# Reading a Nanobody Interface, One Substitution at a Time

The surface covered here is a mixed one. Strands and loops of the target present a greasy patch, several acidic and basic side chains, and the tail end of the chain. The target is annotated as biotin carboxylase from Cyanobacteriota, and the sequence shown may be only one domain of it. The binder is a nanobody, a single antibody domain that makes contact mostly through three loops, CDR1 to CDR3.

Target sequence: MNFRAFYGVVMTVAIAIATWFWMPPAWAMTQITLSDLSYKDCPAEFSEGLVTSDGSGNPANCFIITGTAKNPTNKMVYDADVYGRIYDANDNNVLPNRTRVGKIDEVPPGESNFEVRISVPVNNPLPLSLKQFKASGFASAVRIEHF

Starting binder sequence: QVQLQESGGGLVMTGGSLRLSCAVSGRTAGIDDIAWFRQAPGKEREFVSGMRWFTGRTYSADSVKDRFTISRDKTKNTVYLQMNSLKPEDTAVYYCAATTDDPSRFPRSESDYNYWGQGTQVTVSS

In silico complex, binder last:
Amino acid sequence: MNFRAFYGVVMTVAIAIATWFWMPPAWAMTQITLSDLSYKDCPAEFSEGLVTSDGSGNPANCFIITGTAKNPTNKMVYDADVYGRIYDANDNNVLPNRTRVGKIDEVPPGESNFEVRISVPVNNPLPLSLKQFKASGFASAVRIEHF
Amino acid sequence: QVQLQESGGGLVMTGGSLRLSCAVSGRTAGIDDIAWFRQAPGKEREFVSGMRWFTGRTYSADSVKDRFTISRDKTKNTVYLQMNSLKPEDTAVYYCAATTDDPSRFPRSESDYNYWGQGTQVTVSS
């Protein structure tokens, strides 16, 4: 029986446990699955006078992307970043220089409905195609709102 | 493109309450976040409380979270800061600010905001 090997394993496990207790609470990035995607017009208050945010000042249409978000954890996820690709009727990408679409304020554990507002230049013809949507955020208090 | 005008500042005694108003006008459809900041003499401007324009979700600095509440009247395009249990250290010029640039998940830095009001003085006396 090799006591040195056993003692080495016990010490390694003890060190791993001790380092785990010395670590500050870590906030891990959580992946959120998005499904059942659709979109609808925004209320007038978010549509009237809307222009693109790219500095061009061109007129834009406001849409709300809707769907189902699945948070696999037992913790609230705050400020989830939404990524995806959006194509117009001519298969042009309406966000050609980025994949970040917007954010979801809160994603509770399990399944929930989500809404994300987007601005689409008026010269991108409808209908839109929504592809490869996903989200991610922290399931922790790192960016939690205080109330 | 966005205009902000604060009002409701003044002199109040310690433990008192005050309600600040921010009238929001111009191209309001594109606002992402709106917030209150404050600047005491000789200090940097600091975040107080903010709101997501689309969802109405609110967030506040730890130092004021139990005493200050941000709210909005959608019918008047007016944002409020209700300040309760005021302390002398709350004495500052209070600013309303807005951003249209979707710059961060929690836009708490003054550099996140590209539209500013002129400010309103709040003085808390003992």

Every structure and every binding outcome below is computed by a prediction model; none is measured in an assay. Residues are numbered sequentially along each chain.

In the starting model, binder F54 (CDR2) sits on the greasy patch, against target F46, I64 and R117. Binder R52 pairs with target D79 and D105. In CDR3, binder D102 pairs with target R100 and K103, while binder R105 pairs with target D81. CDR1 lies along target F46 to V51 and R117.

The parent sequence is the best design so far, beginning with the starting binder. A substitution joins it only when binding is predicted to improve.

## 1. A29S

Problem: What happens to binding of the target when the binder carries A29S, in CDR1?

Solution: Binding probably deteriorates, so the parent sequence keeps A29. Alanine packs on target F46 and L50, and its backbone hydrogen-bonds to target R117. Serine keeps the F46 and R117 contacts and adds a side-chain hydrogen bond to the backbone of target E48, but loses L50. A likely reason is that a polar group suits this greasy spot less well.

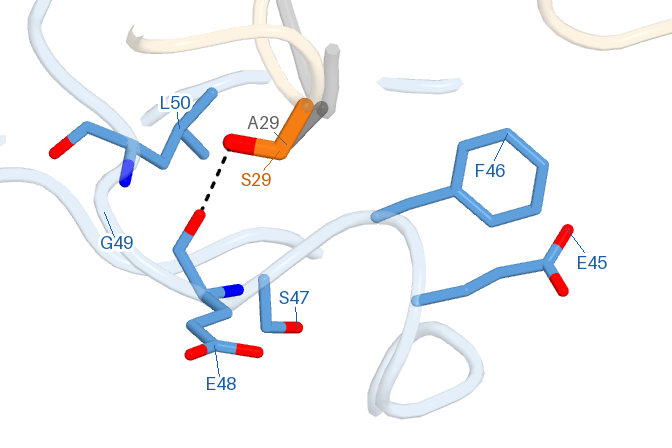
Close-up of A29S, with the old side chain in gray, the new one in orange and target residues E45, F46, S47, E48, G49 and L50 in blue. The close-ups each come from a single predicted structure, whose polar contacts are dashed; the discussion ignores those that don't recur across predictions.

## 2. F106L with R108I

Problem: Indicate whether F106L and R108I, made together in CDR3, raise, lower or preserve binding to the target.

Solution: They are predicted to raise it, and both join the parent sequence. F106 packs on target D79, R143 and E145, whereas L106 only grazes D79 and F147. R108 has no steady partner, but I108 packs on target F147. The whole pose shifts: binder F47, A61 and D62 now also meet F147, while the salt bridges from binder D32 to target R117 and from binder R105 to target D81 disappear. Greasy contact with F147 may drive the gain, though the pair doesn't show what each substitution contributes.

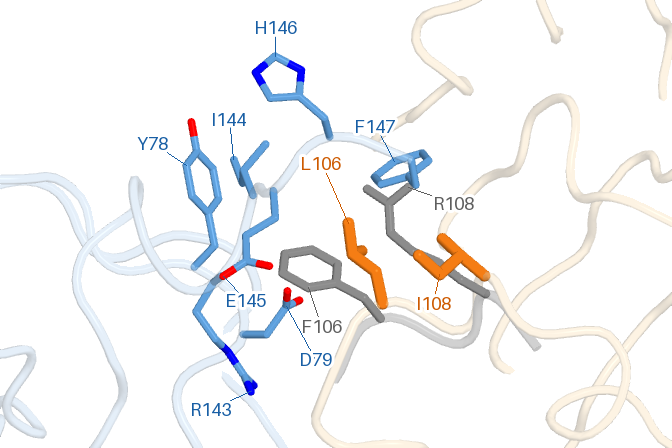
Close-up of F106L and R108I beside target residues Y78, D79, R143, I144, E145, H146 and F147.

## 3. A29Y

Problem: May I ask you to tell me whether the A29Y variant binds the target less or more avidly than the parent sequence?

Solution: Far less avidly, by prediction, and A29 stays. Alanine still touches target F46 and L50 and hydrogen-bonds through its backbone to target R117. With tyrosine, the model finds no placement it trusts, so there are no new contacts to read. The much larger side chain may simply be too big for this spot.

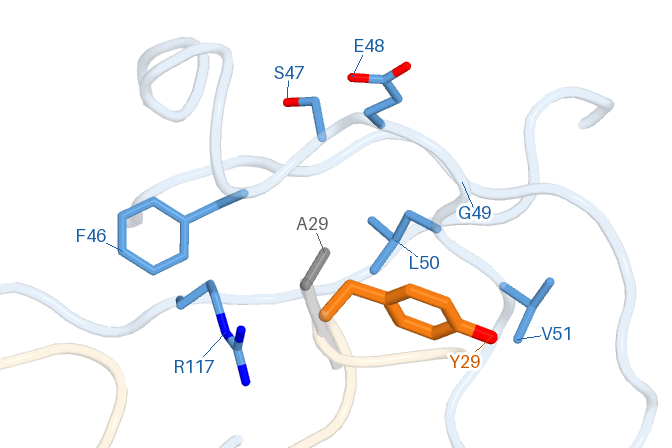
Close-up of A29Y near target residues F46, S47, E48, G49, L50, V51 and R117.

## 4. S104P

Problem: Suppose S104P, in CDR3, were present. Would this binder become a poorer binder of the target?

Solution: No, it is expected to be about as good as before; with no gain, S104 stays in the parent sequence. Serine hydrogen-bonds to target D81 and R100. Proline merely brushes target R100 and K103, and two salt bridges vanish as well: binder K74 with target E45, and binder D102 with target K103. The contacts alone don't explain why so much loss costs so little.

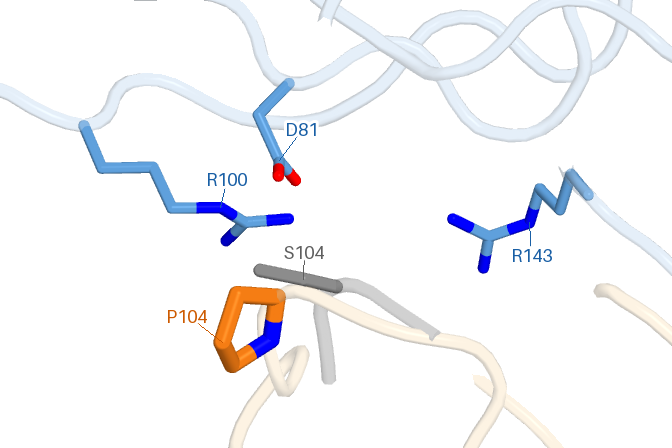
Close-up of S104P near target residues D81, R100 and R143.

## 5. R57P with L106A

Problem: When you have a moment, I would like to know how the variant carrying R57P (CDR2) and L106A (CDR3) compares with the parent sequence in its affinity for the target.

Solution: It is predicted to fall far short, and neither substitution is kept. R57 forms a salt bridge with target D79 and packs on target D105; L106 makes only light contact with D79 and F147. The variant yields no dependable pose. Proline carries no charge to offer the two acids, which may matter, but this pair can't separate the two changes.

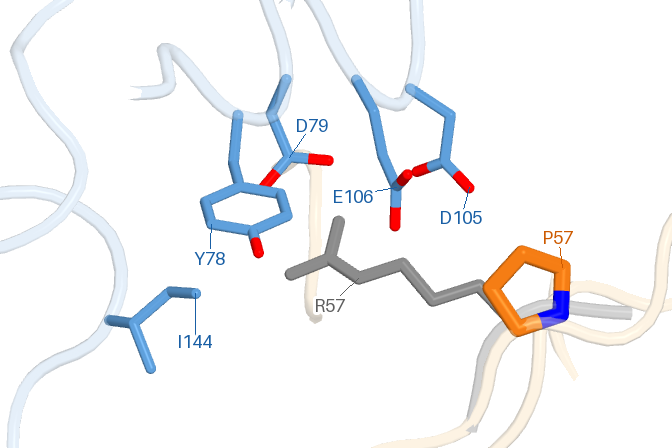
R57P laid onto the earlier design's pose, near target residues Y78, D79, D105, E106 and I144.

## 6. F54E

Problem: What happens to binding of the target when the binder carries F54E, in CDR2?

Solution: Binding probably deteriorates sharply, and F54 stays. Phenylalanine packs on target F46, I64 and R117. With glutamate, the predicted complex loses any well-defined arrangement. Although R117 is positively charged, a negative side chain is probably a poor match for the greasy F46 and I64.

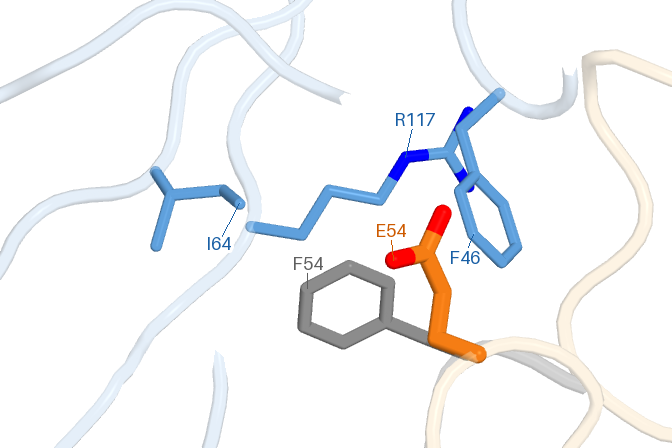
F54E laid onto the earlier design's pose, near target residues F46, I64 and R117.

## 7. R57P with S104P

Problem: Indicate whether R57P and S104P, made together, raise, lower or preserve binding to the target.

Solution: They are predicted to lower it greatly, so R57 and S104 both stay. The parent sequence has R57 paired with target D79 and packed on target D105, and S104 hydrogen-bonded to target D81 and R100. The variant has no reliable pose. Since S104P alone comes out level, the damage more likely traces to R57P, or to the combination, than to S104P itself.

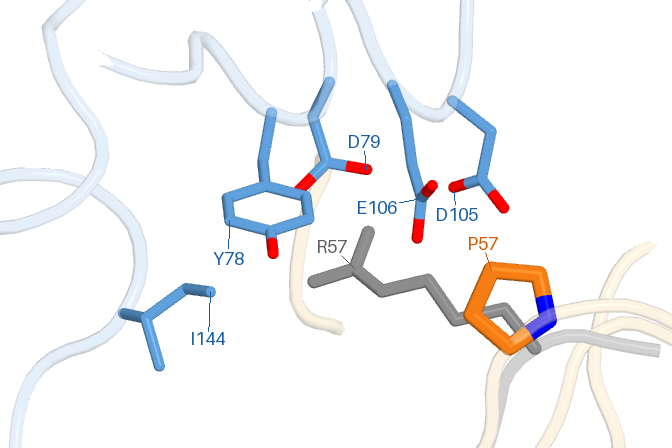
R57P laid onto the earlier design's pose, near target residues Y78, D79, D105, E106 and I144.

## 8. G30A

Problem: May I ask you to tell me whether the G30A variant, changed in CDR1, binds the target less or more avidly than the parent sequence?

Solution: Less avidly, the model suggests, and G30 stays. Glycine lightly touches target L50 and R117; alanine keeps only the light touch on R117. That is a small change, and it doesn't clearly account for the drop.

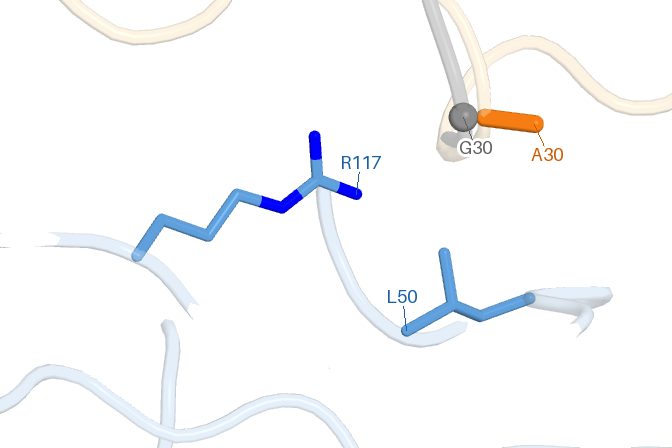
Close-up of G30A near target residues L50 and R117.

## 9. S104I

Problem: Suppose S104I were present. Would this binder become a poorer binder of the target?

Solution: Yes, a poorer one is predicted, and S104 stays. Serine's hydrogen bonds to target D81 and R100 give way to isoleucine packing on R100, and binder D102 loses its salt bridge with target K103. Yet S104P loses the same bonds and holds level, so these losses can't be the whole explanation.

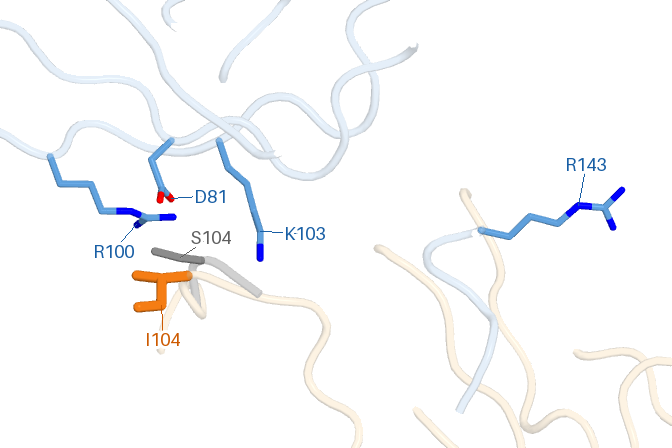
Close-up of S104I near target residues D81, R100, K103 and R143.

## 10. A29P

Problem: When you have a moment, I would like to know how the A29P variant compares with the parent sequence in its affinity for the target.

Solution: It is predicted to outperform the parent sequence, and P29 is carried forward. Alanine's contacts with target F46, L50 and R117 are exchanged for packing on target S53. Next door, the backbone of binder T28 gains hydrogen bonds with the backbones of target G49 and V51, and binder F54 now reaches target E115. The salt bridge from binder K74 to target E45 is lost. Proline is compact and nonpolar, which may suit this position better than serine or tyrosine does.

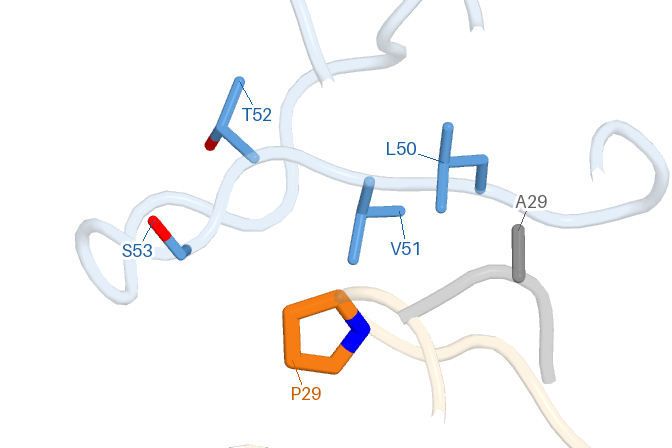
Close-up of A29P, with the old binder laid onto the new pose, near target residues L50, V51, T52 and S53.

## 11. G30R

Problem: What happens to binding of the target when the binder carries G30R?

Solution: Binding probably deteriorates, and G30 stays. Glycine barely meets target L50 and R117. Arginine packs on R117 and hydrogen-bonds to its backbone, and binder I31 and D32 gain contacts with R117 too. Against that, binder R52 loses its salt bridge with target D79 and its packing on target K103. Placing arginine beside the like-charged R117 may add to the cost.

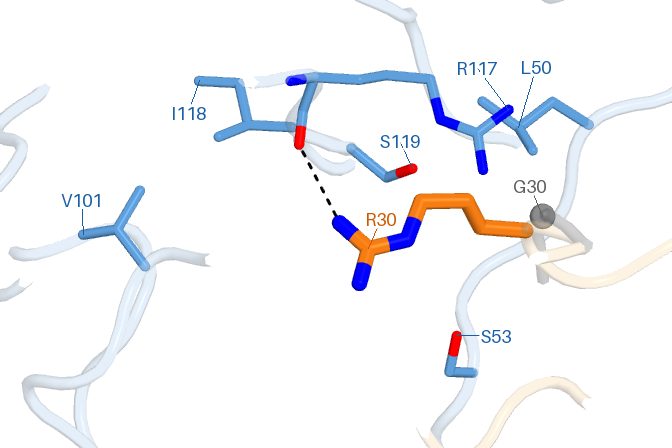
Close-up of G30R near target residues L50, S53, V101, R117, I118 and S119.

## 12. F54R with T55V

Problem: Indicate whether F54R and T55V, made together in CDR2, raise, lower or preserve binding to the target.

Solution: They are predicted to lower it severely, and both original residues stay. F54 packs on target F46, I64, E115, V116 and R117, while T55 hydrogen-bonds to target D105 and packs on it. The model can't place the variant with confidence. As with F54E, a charged side chain replaces an aromatic one on a largely greasy patch, a plausible cause, although T55V is never tested alone.

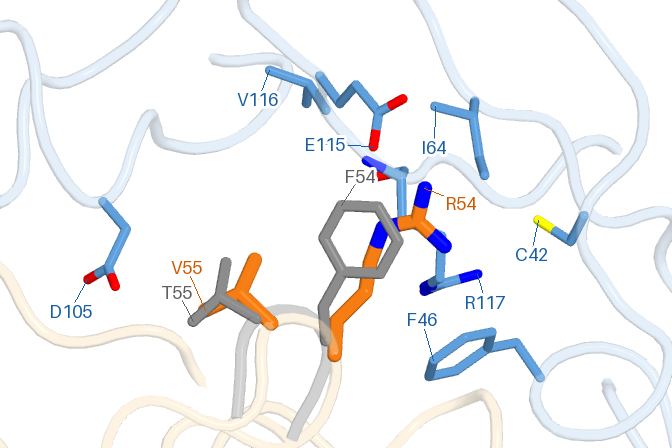
F54R and T55V laid onto the earlier design's pose, near target residues C42, F46, I64, D105, E115, V116 and R117.

## 13. I108Y

Problem: May I ask you to tell me whether the I108Y variant binds the target less or more avidly than the parent sequence?

Solution: Less avidly, according to the prediction, and I108 stays. Isoleucine packs on target F147; tyrosine finds no lasting partner. Binder A61 also leaves F147, binder D62 loses its hydrogen bond to target H146, and binder R52 loses its salt bridge with target D79. Weaker greasy contact around F147 is a likely contributor.

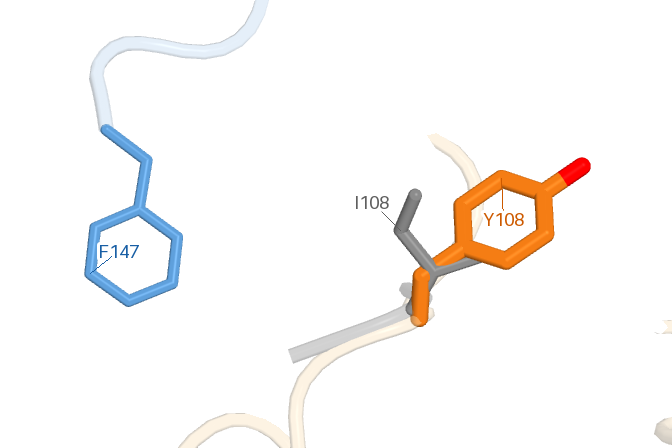
Close-up of I108Y near target residue F147.

## 14. R27E

Problem: Suppose R27E, in CDR1, were present. Would this binder become a poorer binder of the target?

Solution: Yes, a poorer one is expected, and R27 stays. Arginine packs on target V51, which glutamate scarcely reaches. Binder P29 moves from target S53 to F46, L50 and R117, while binder T28 loses its backbone hydrogen bonds with target G49 and V51. Losing those bonds may outweigh the new contacts.

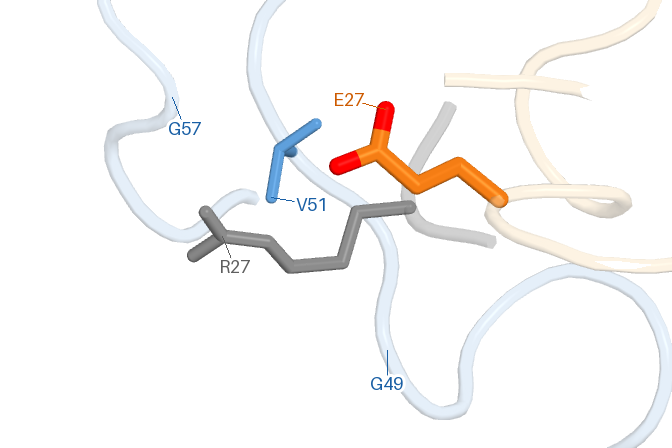
Close-up of R27E near target residues G49, V51 and G57.

## 15. S104G

Problem: When you have a moment, I would like to know how the S104G variant compares with the parent sequence in its affinity for the target.

Solution: It is predicted to fall short, and S104 stays. Serine packs on target D79 and hydrogen-bonds to target D81. Glycine, with no side chain to offer, only skims D79, D81 and R100. Binder R52 also loses its salt bridge with D79, and the backbone of binder D102 loses its hydrogen bond to R100. Still, the level result for S104P warns against crediting serine's hydrogen bond alone.

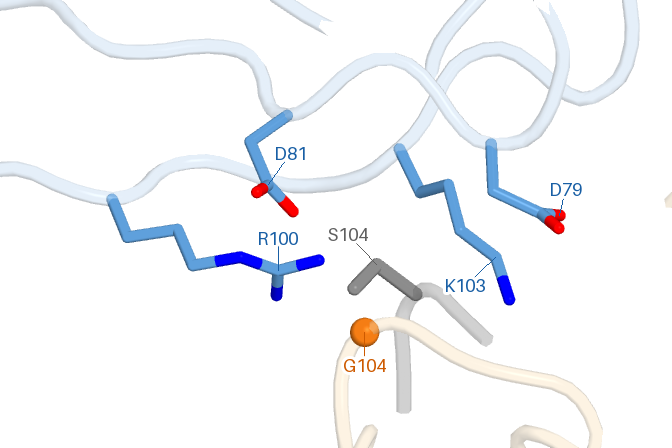
Close-up of S104G near target residues D79, D81, R100 and K103.

## 16. G30K

Problem: What happens to binding of the target when the binder carries G30K?

Solution: Binding probably improves, and K30 joins the parent sequence. Where glycine only grazes target L50 and R117, lysine packs on target R117 and I118, and the backbone of binder I31 gains a hydrogen bond to R117. Two salt bridges are lost: binder R52 with target D79, and binder D102 with target K103. Added packing may help, but arginine packs on R117 as well and fares worse, so the contacts don't fully explain lysine's advantage.

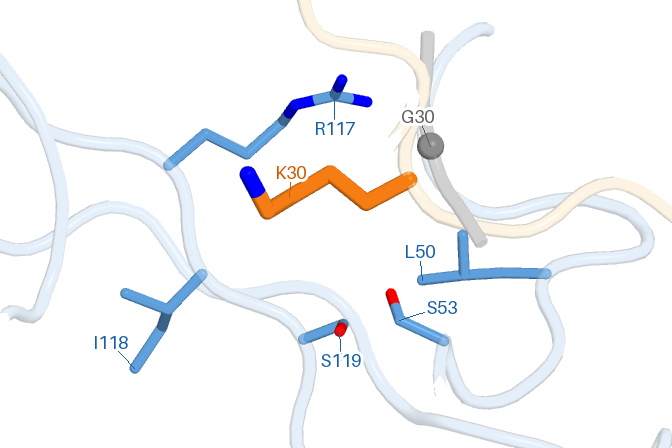
Close-up of G30K near target residues L50, S53, R117, I118 and S119.

## 17. T100I

Problem: Indicate whether T100I, in CDR3, raises, lowers or preserves binding to the target.

Solution: It is predicted to preserve it, and T100 stays because nothing is gained. Threonine has no steady partner, and isoleucine only skims target S53. Elsewhere, binder R27 loses its hydrogen bond to the backbone of target G57, and binder K30 sits close to the like-charged target R117. Such light contact fits a position with little influence.

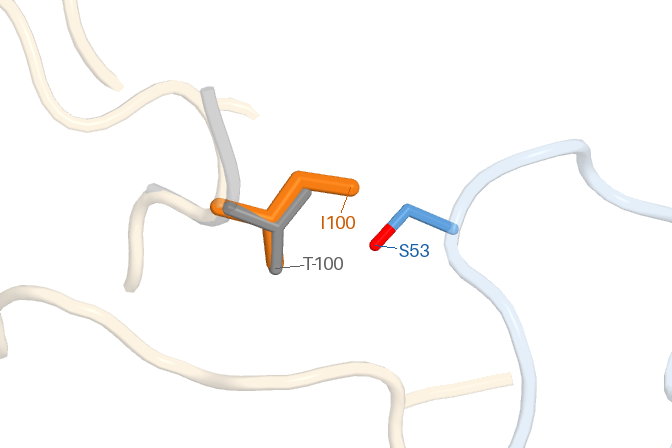
Close-up of T100I near target residue S53.

## The best design

The best design is the parent sequence as it now stands, carrying A29P, G30K, F106L and R108I. It is predicted to bind far better than the starting binder, and the model is confident of its interface.

Final binder sequence: QVQLQESGGGLVMTGGSLRLSCAVSGRTPKIDDIAWFRQAPGKEREFVSGMRWFTGRTYSADSVKDRFTISRDKTKNTVYLQMNSLKPEDTAVYYCAATTDDPSRLPISESDYNYWGQGTQVTVSS

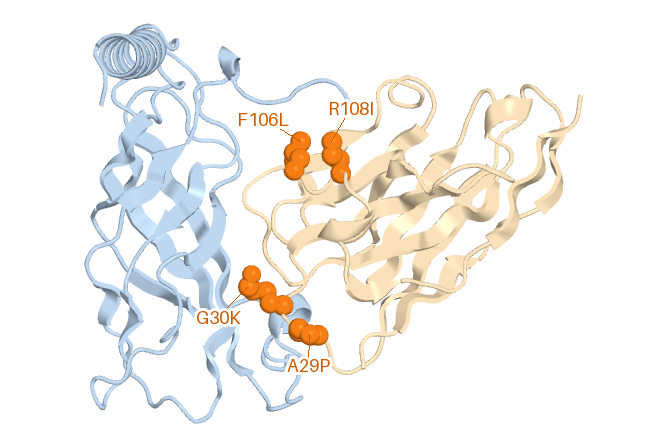
The whole final complex, with the target in pale blue, the binder in pale orange and the side chains that differ from the start as orange spheres.

## What this target wants from a binder

The predictions favor an aromatic side chain at binder position 54, resting on target F46, I64 and R117. Glutamate there fails badly, as does arginine, though arginine arrives together with T55V. They also favor arginine at 57, facing target D79 and D105. Proline at 57 appears only in pairs, but both pairs collapse.

At 108, a nonpolar isoleucine against target F147 looks better than tyrosine. Its original gain is shared with F106L, whose own effect remains unknown. Position 29 favors something compact and nonpolar: proline leads, alanine serves, serine weakens binding and tyrosine ruins it.

Position 30 favors lysine over glycine and arginine. Alanine also falls below glycine, though it is tested before P29 arrives. Arginine is preferred to glutamate at 27. Serine remains a sound choice at 104, where proline is tolerated but isoleucine and glycine are not, a pattern the contacts leave unexplained. Position 100 seems permissive.

Above all, the predictions advise against putting charge on the greasy patch under position 54, crowding position 29, or giving up the arginine at 57.